An antibody Fv against a helix-turn-helix transcriptional regulator

The starting design was an antibody Fv seated across helices and connecting loops of its target, a helix-turn-helix transcriptional regulator from Alphaproteobacteria. All structures here were modeled, and the effects on binding are estimates that no experiment has tested.

Target sequence: MPKVADTSEHERDLGKLGDAIRARRQALKVSQEALADAAGINRTHMGEVERGKRNISFMSIVKIATAMDAKASDIIAEAGL

Starting design: VH: EVQLVQSGAEVKKPGSSVKVSCKASGGIFKKQSISWVRQAPGQGLEWMGVIRLILDTANYAQKFQGRVTITADESTSTAYMELSSLRSEDTAVYYCARTSSDGDTRNRLEYWGQGTLVTVSS VL: NFMLTQPHSVSESPGKTVTISCTRSSGSITTDYLQWYQQRPGSAPTTVIYDYNKRASGVPDRFSGSIDSSSNSASLTISGLKTEDEADYYCQSIDYDIMEYVFGGGTKLTVL

Computed backbone of the complex, before any changes:
Amino acid sequence: MPKVADTSEHERDLGKLGDAIRARRQALKVSQEALADAAGINRTHMGEVERGKRNISFMSIVKIATAMDAKASDIIAEAGL
Amino acid sequence: EVQLVQSGAEVKKPGSSVKVSCKASGGIFKKQSISWVRQAPGQGLEWMGVIRLILDTANYAQKFQGRVTITADESTSTAYMELSSLRSEDTAVYYCARTSSDGDTRNRLEYWGQGTLVTVSS
Amino acid sequence: NFMLTQPHSVSESPGKTVTISCTRSSGSITTDYLQWYQQRPGSAPTTVIYDYNKRASGVPDRFSGSIDSSSNSASLTISGLKTEDEADYYCQSIDYDIMEYVFGGGTKLTVL
């Protein structure tokens, strides 16, 4: 099983998810820190999530979406996943 | 079970401000989003803005930016909308409305207050 | 920024079918953020259709919603019209780029 191919695919997906979260946060005019606090997510982790550098749990996606008054499925769809 | 009860009708002079209250019951207030929508006599619905309590932020329609302020007081479970520099065109019924909270569809206005008539006249 | 355009009024006889259109001026009409509200005189609006075709709780089957991509519009269809259906109807969507709620201009339904 080639590690490089699997890693690149996961990195692209996390990047897409991070981009979708960032886009919606920016449309709401909310800082990363405010979103992290509202979602109950570590502030450092929020920045990593938006840059696609953290493999977040499903429950973290739900918390982030709920804080933005959205369904997790909406965020995932916006990410093209 | 969810109820939104608004303050009573007001008569205001041009150039003044009005502050309408919206007391919420049912559900957890901190997790709510409260929008304000107005309707001039014989006219349609016009969204003014929202306070998203979980984010502790307010967003305003571009038309009202600079004249409207939406706030909330958690201790009384009450949201407020203040509109300044009133003109006769601001005569309308002002509604508060709450979005659905349970994940079925967010961003729809599910529960509405009874409306508050604000009349702006000389 | 986009507008939602509705006919100012429609009328039809009891028992017949009426369709109220809602046309989006720019960008594609969406399914996930399209609602229809009913407002009777002196009352606050109530939801009848959400997410373009789903009936809110307690709304009879004769209310239905649809999308026509070619005309970039949504429609509210009411069959078997009753006098109690006489009301103002508003479509609503969200301008997702700026997170603003957008209402159509409203349609007065008269049941003759």

Antibody residues are marked HC (heavy chain) or LC (light chain) and numbered sequentially along each chain. In CDR-H2, HC Arg52, Ile54, Leu55 and Thr57 covered a hydrophobic patch formed by target Leu28, Val30, Leu35 and Ala67, while HC Asn59 hydrogen-bonded to the target Leu28 backbone. HC Ser33 hydrogen-bonded to target Asp69, and HC Arg106 lay over that aspartate and target Ala70. LC Tyr96 rested on target Arg24, and LC Met99 on target Ala27 and Leu28. LC Tyr33 hydrogen-bonded to target Asp74, with the similarly charged LC Asp32 nearby.

The first step, HC L55P/LC D97S, sharply decreased predicted affinity. HC Leu55 had nestled among target Val30, Leu35 and Ala67, whereas LC Asp97 only grazed target Ala27. The variant could not be placed reliably. Proline is the likelier cause, since it both shortens the hydrophobic reach and constrains the CDR-H2 backbone.

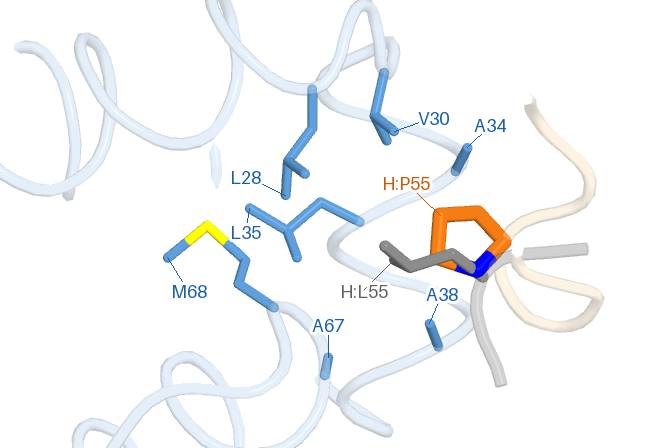
HC L55P near target Val30, Leu35 and Ala67, with the old side chain gray, the new one orange and target residues blue. In every panel, a dashed line is a polar contact in that particular model; the description keeps to bonds found in a majority of the models.

HC L55T/N107V came out behind the starting design in the prediction, with no dependable pose. HC Asn107, in CDR-H3, had only brushed target Arg24 and Asp69. Threonine is shorter and more polar than leucine and probably covered the hydrophobic patch less well, although the valine may have contributed.

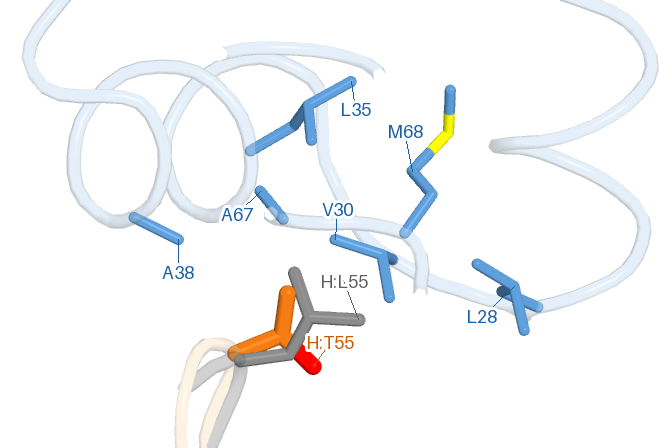
HC L55T with target Val30, Leu35 and Ala67.

With HC I54L/T99L, predicted affinity increased. HC Leu54 kept the isoleucine's contact with target Ala67 and also reached target Ala38, while HC Leu99 settled against target Asp69, which the threonine had scarcely met. The added packing apparently outweighed the loss of the hydrogen bond from LC Tyr33 to target Asp74. This variant became the current lead, carrying both mutations forward.

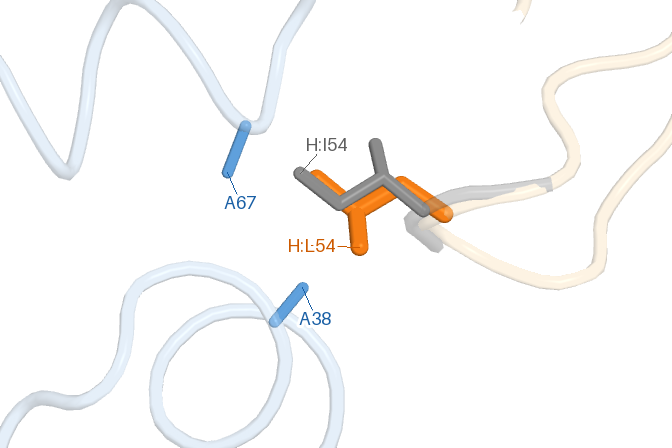
HC I54L beside target Ala38 and Ala67.

HC R52Y/LC Y96R was predicted to be deleterious, and its placement was uncertain. In the current lead, HC Arg52 lay against target Leu28 and formed a salt bridge with target Asp69, which tyrosine cannot make. The other mutation replaced an aromatic ring resting on target Arg24 with a like charge. Either could account for the decline.

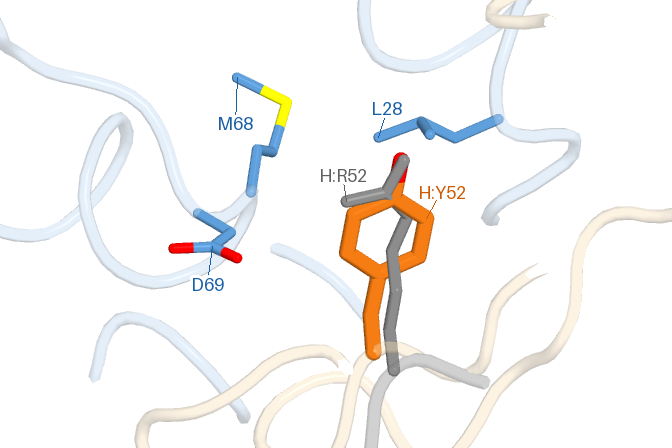
HC R52Y with target Leu28, Met68 and Asp69.

Predicted affinity was much lower for HC T57V/R108D. HC Thr57 had contacted target Val30, a reasonable partner for valine, and HC Arg108 had been close to target Lys71, where reversing the charge might have relieved repulsion. Those contacts do not explain the result, and the variant had no trustworthy pose to inspect.

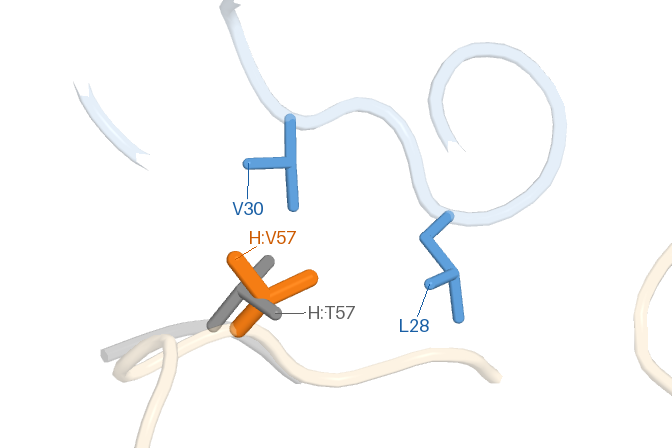
HC T57V overlaid on the earlier pose, near target Leu28 and Val30.

The next step, HC S33R/D104N, was predicted to be neutral. In CDR-H1, HC Arg33 replaced the serine's hydrogen bond to target Asp69 with packing and a salt bridge, while HC Asn104 lost a backbone hydrogen bond to target Lys71. Hydrogen bonds appeared from HC Thr57 to the target Leu28 backbone, and from LC Tyr33 to target Asp74 and the Lys71 backbone. However, HC Leu54 and Leu55 drew away from target Ala67, and HC Leu99 from target Asp69. Polar gains seemingly balanced packing losses, and neither mutation was kept.

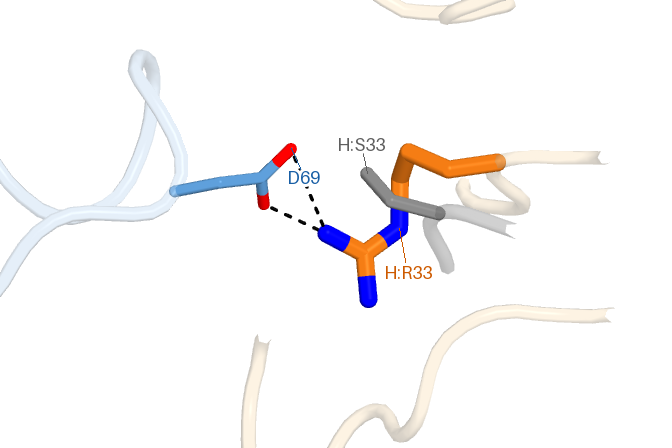
HC S33R beside target Asp69.

HC L54Y/R106E/N107R was expected to reduce affinity greatly and gave no clear binding mode. In the current lead, HC Arg106 hydrogen-bonded to target Thr66 and lay across target Asp69 and Ala70, while HC Asn107 hydrogen-bonded to the Asp69 backbone. Glutamate would bring negative charge toward that aspartate, and the tyrosine and new arginine might crowd their sites. Their shares cannot be separated.

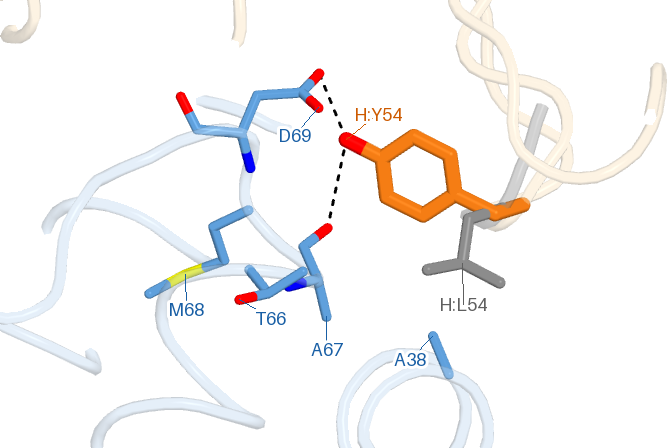
HC L54Y near target Ala38, Thr66 and Ala67.

HC N59R/R108D/LC Y96N fell far behind in the prediction. It replaced both the asparagine bonded to the target Leu28 backbone and the ring on target Arg24, and repeated the charge reversal near target Lys71. No reliable pose emerged, plausibly because both antibody chains were disturbed at once.

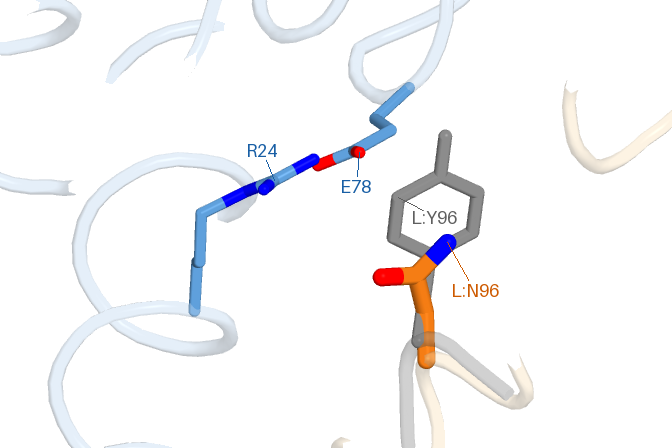
LC Y96N superimposed on the earlier pose, with target Arg24 and Glu78.

Predicted affinity decreased with HC N59E/N107R. Both asparagines had hydrogen-bonded to target backbone, HC Asn59 at Leu28 and HC Asn107 at Asp69. The new contacts were unresolved, but longer, charged side chains may fit poorly so close to the target's main chain.

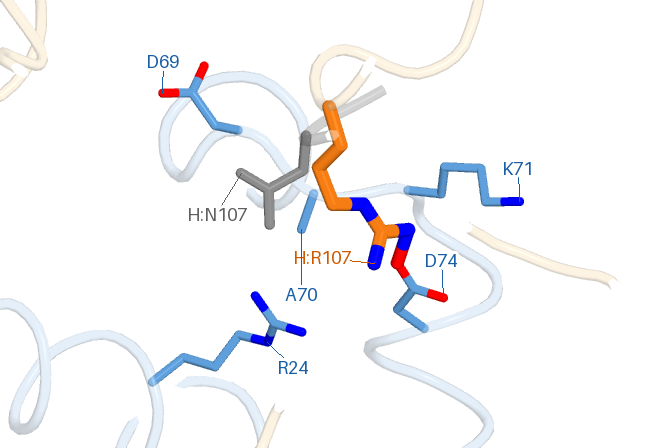
HC N107R among target Arg24, Asp69, Lys71 and Asp74.

HC R52H/L54N/N107Y was predicted to be strongly deleterious. Without a credible pose, the explanation rests on chemistry. Histidine would be unlikely to preserve the salt bridge to target Asp69, asparagine would put a polar group against target Ala38 and Ala67, and tyrosine would need much more room beside the Asp69 backbone.

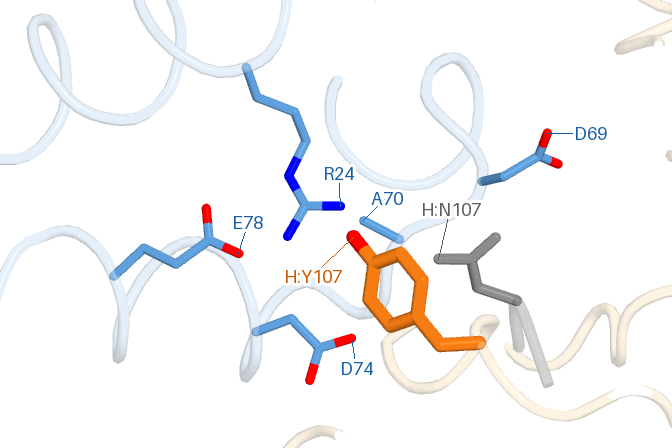
HC N107Y laid onto the earlier pose, near target Arg24, Asp69 and Asp74.

For HC S33T/N107D, predicted affinity dropped steeply, and the model found no convincing placement. Although the mutations look modest, both original residues had hydrogen-bonded to target Asp69. The new aspartate could repel that residue, and threonine's extra methyl could disturb the bond the serine had made.

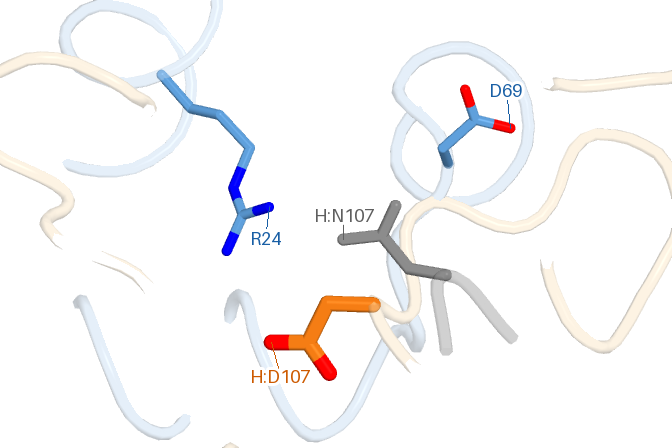
HC N107D on the earlier pose, with target Arg24 and Asp69.

HC R52Y/L99T/LC D97S left predicted affinity about unchanged and was not retained. HC Tyr52 gave up the salt bridge but lay against target Leu28, Met68 and Asp69. That aspartate gained a hydrogen bond from HC Thr99 and a salt bridge from HC Arg106, suggesting compensation, although HC Asn59 and Asp104 lost their hydrogen bonds to the target. LC Ser97 stayed at the fringe of target Ala27, and its tolerance here adds to the suspicion that proline caused the first step's decline.

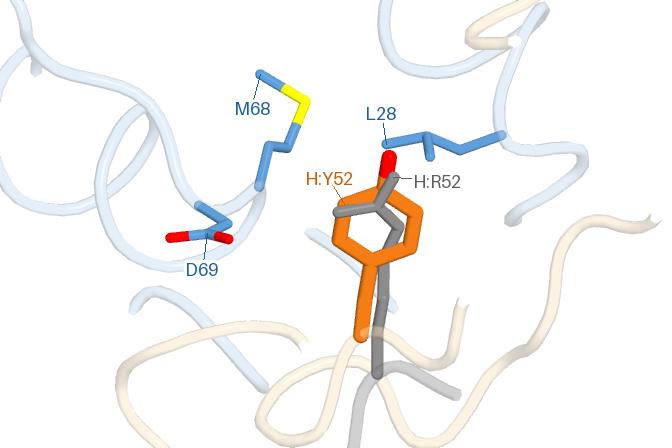
HC R52Y beside target Leu28, Met68 and Asp69.

Predicted affinity was far lower with HC R52L/LC D32N, whose pose was indeterminate. Neutralizing LC Asp32 should have eased repulsion with target Asp74. Leucine, however, offers target Asp69 neither arginine's charge nor tyrosine's broad ring, so the HC mutation is the more plausible cause.

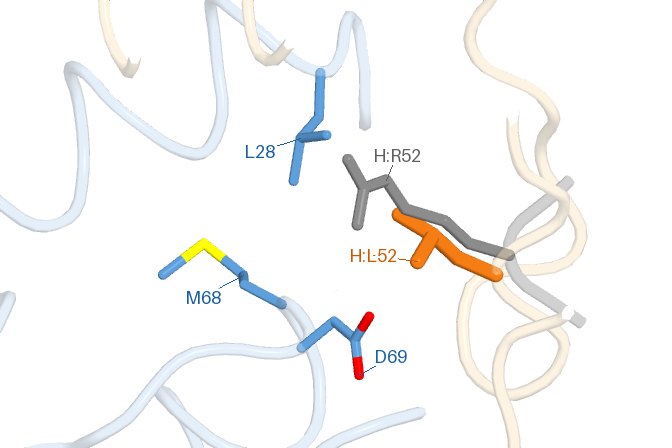
HC R52L with target Leu28, Met68 and Asp69.

HC R52K/LC Y96D was expected to reduce affinity substantially. Lysine preserved the positive charge near target Asp69, and aspartate could in principle pair with target Arg24, yet the complex could not be modeled with confidence. The flat guanidinium and aromatic groups may have supplied a fit that charge alone could not.

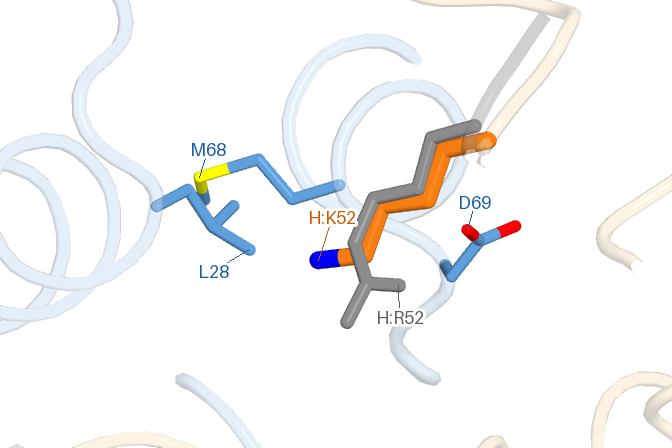
HC R52K overlaid on the earlier pose, near target Leu28, Met68 and Asp69.

HC G103P/D104G came out ahead in the prediction and became the current lead. Both new CDR-H3 residues only skimmed target Lys71, and the backbone hydrogen bond made by HC Asp104 was gone, so direct contacts do not explain the gain. A rigid proline followed by a flexible glycine may have favored a suitable turn in the loop.

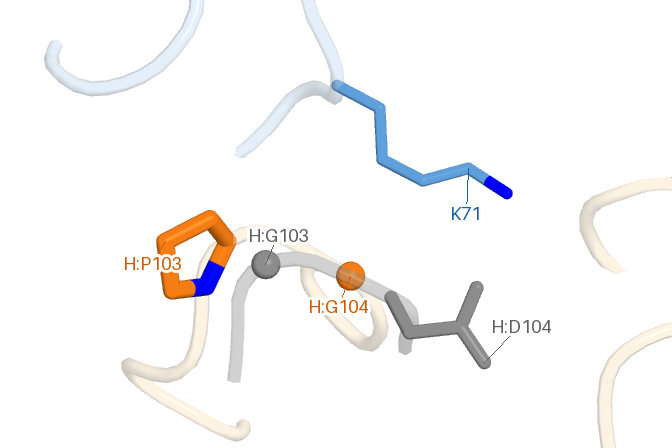
HC G103P/D104G beside target Lys71.

On that background, HC T57V/N107G/LC Y33N was predicted to be beneficial. HC Val57 maintained the contact with target Val30, now with a wholly nonpolar side chain. HC Gly107 surrendered the hydrogen bond to the target Asp69 backbone, while LC Asn33 bonded to target Asp74, where the tyrosine no longer had a steady contact. LC Tyr96 also gained packing with target Glu78, and LC Met99 with target Arg24, perhaps because the smaller residues let the LC settle closer. No single mutation can be credited, and all three passed into the current lead. Valine's acceptance here points toward HC R108D as the liability in their earlier pairing.

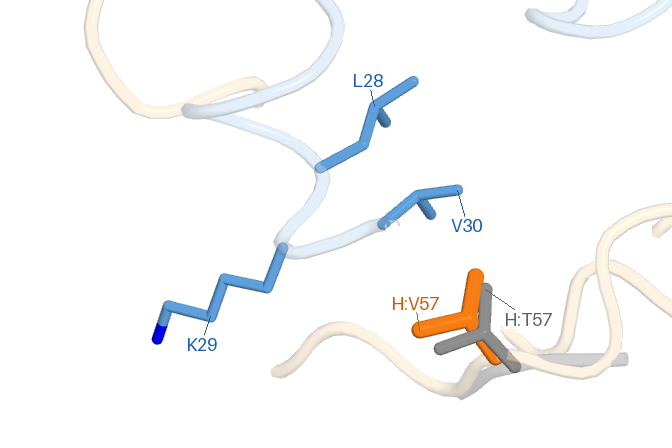
HC T57V with target Leu28, Lys29 and Val30.

HC N59W/P103Y/R106H brought a large decrease in predicted affinity and left the pose in doubt. Bulky tryptophan replaced the asparagine bonded to the target Leu28 backbone, and histidine probably could not match arginine's reach across target Thr66, Asp69 and Ala70. Losing the proline near target Lys71 may also have altered the loop.

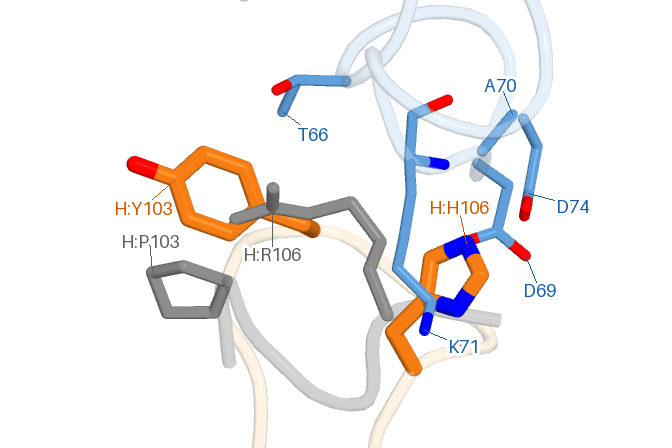
HC P103Y/R106H near target Thr66, Asp69, Ala70 and Lys71.

With HC L54G/LC Y96D, predicted affinity was much lower than for the current lead. HC Gly54 lost the leucine's packing on target Ala38 and Ala67, retaining only a faint contact with Ala38. LC Asp96 formed a salt bridge with target Arg24 but sat near the negative charge of target Glu78, whereas tyrosine had packed against both. HC Leu55 lost target Ala67, and HC Arg106 moved from target Thr66 and Asp69 to a salt bridge with target Asp74, close to the positive target Arg24. The new ion pairs apparently could not repay the lost packing and added repulsion.

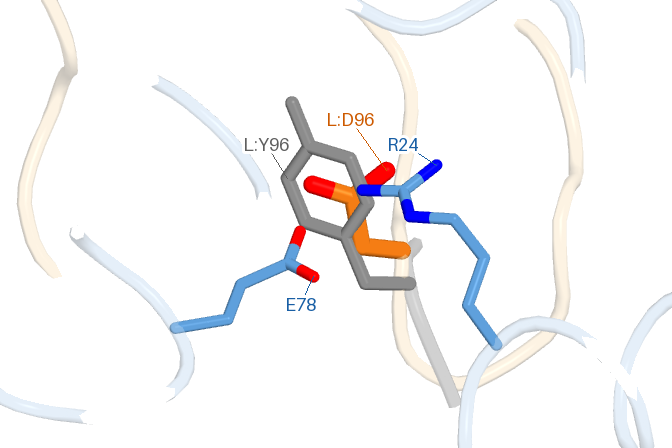
LC Y96D with target Arg24 and Glu78.

The best design overall carried HC I54L/T57V/T99L/G103P/D104G/N107G and LC Y33N. Its predicted affinity was far higher than that of the starting design, and its interface was modeled with confidence.

Final design: VH: EVQLVQSGAEVKKPGSSVKVSCKASGGIFKKQSISWVRQAPGQGLEWMGVIRLLLDVANYAQKFQGRVTITADESTSTAYMELSSLRSEDTAVYYCARLSSDPGTRGRLEYWGQGTLVTVSS VL: NFMLTQPHSVSESPGKTVTISCTRSSGSITTDNLQWYQQRPGSAPTTVIYDYNKRASGVPDRFSGSIDSSSNSASLTISGLKTEDEADYYCQSIDYDIMEYVFGGGTKLTVL

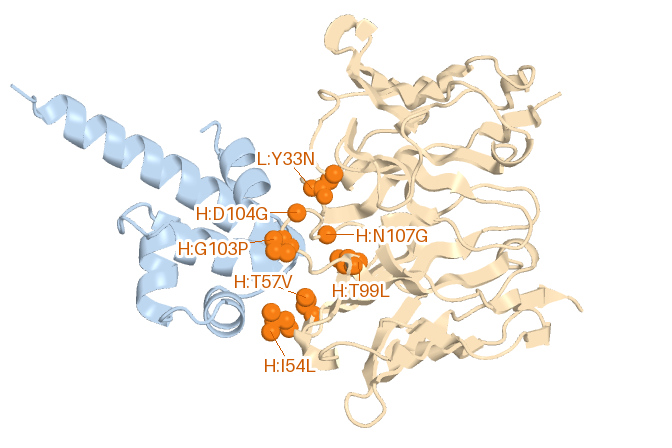
The whole final complex, with the target pale blue, the antibody pale orange and side chains that differ from the start as orange spheres.

The predictions favor a binder that covers this target's hydrophobic patch with aliphatic CDR-H2 side chains: HC Leu54 on target Ala38 and Ala67, HC Leu55 among target Val30, Leu35 and Ala67, and HC Val57 on target Val30. At the patch's edge, the compact amide of HC Asn59 suits the target Leu28 backbone. Target Asp69 is the polar center, taking a hydrogen bond from HC Ser33, a salt bridge from HC Arg52, and packing from HC Leu99 and Arg106. Tyrosine at HC 52 was tolerated in a variant where other residues supplied that aspartate's polar partners.

In CDR-H3, the models favor HC Pro103 with Gly104, and little bulk at HC 107. They also favor the ring of LC Tyr96 across target Arg24 and Glu78, LC Met99 against target Arg24, Ala27 and Leu28, a hydrogen bond from LC Asn33 to target Asp74, and a salt bridge from LC Asp51 to target Lys71.

Because mutations always came in groups, the cautions remain inferences. The predictions argue against shrinking HC Leu54 or Leu55 or making them polar, placing acids at HC 106 to 108, putting large or charged residues at HC 59 or 107, and trading the aromatic packing of LC Tyr96 for a charge.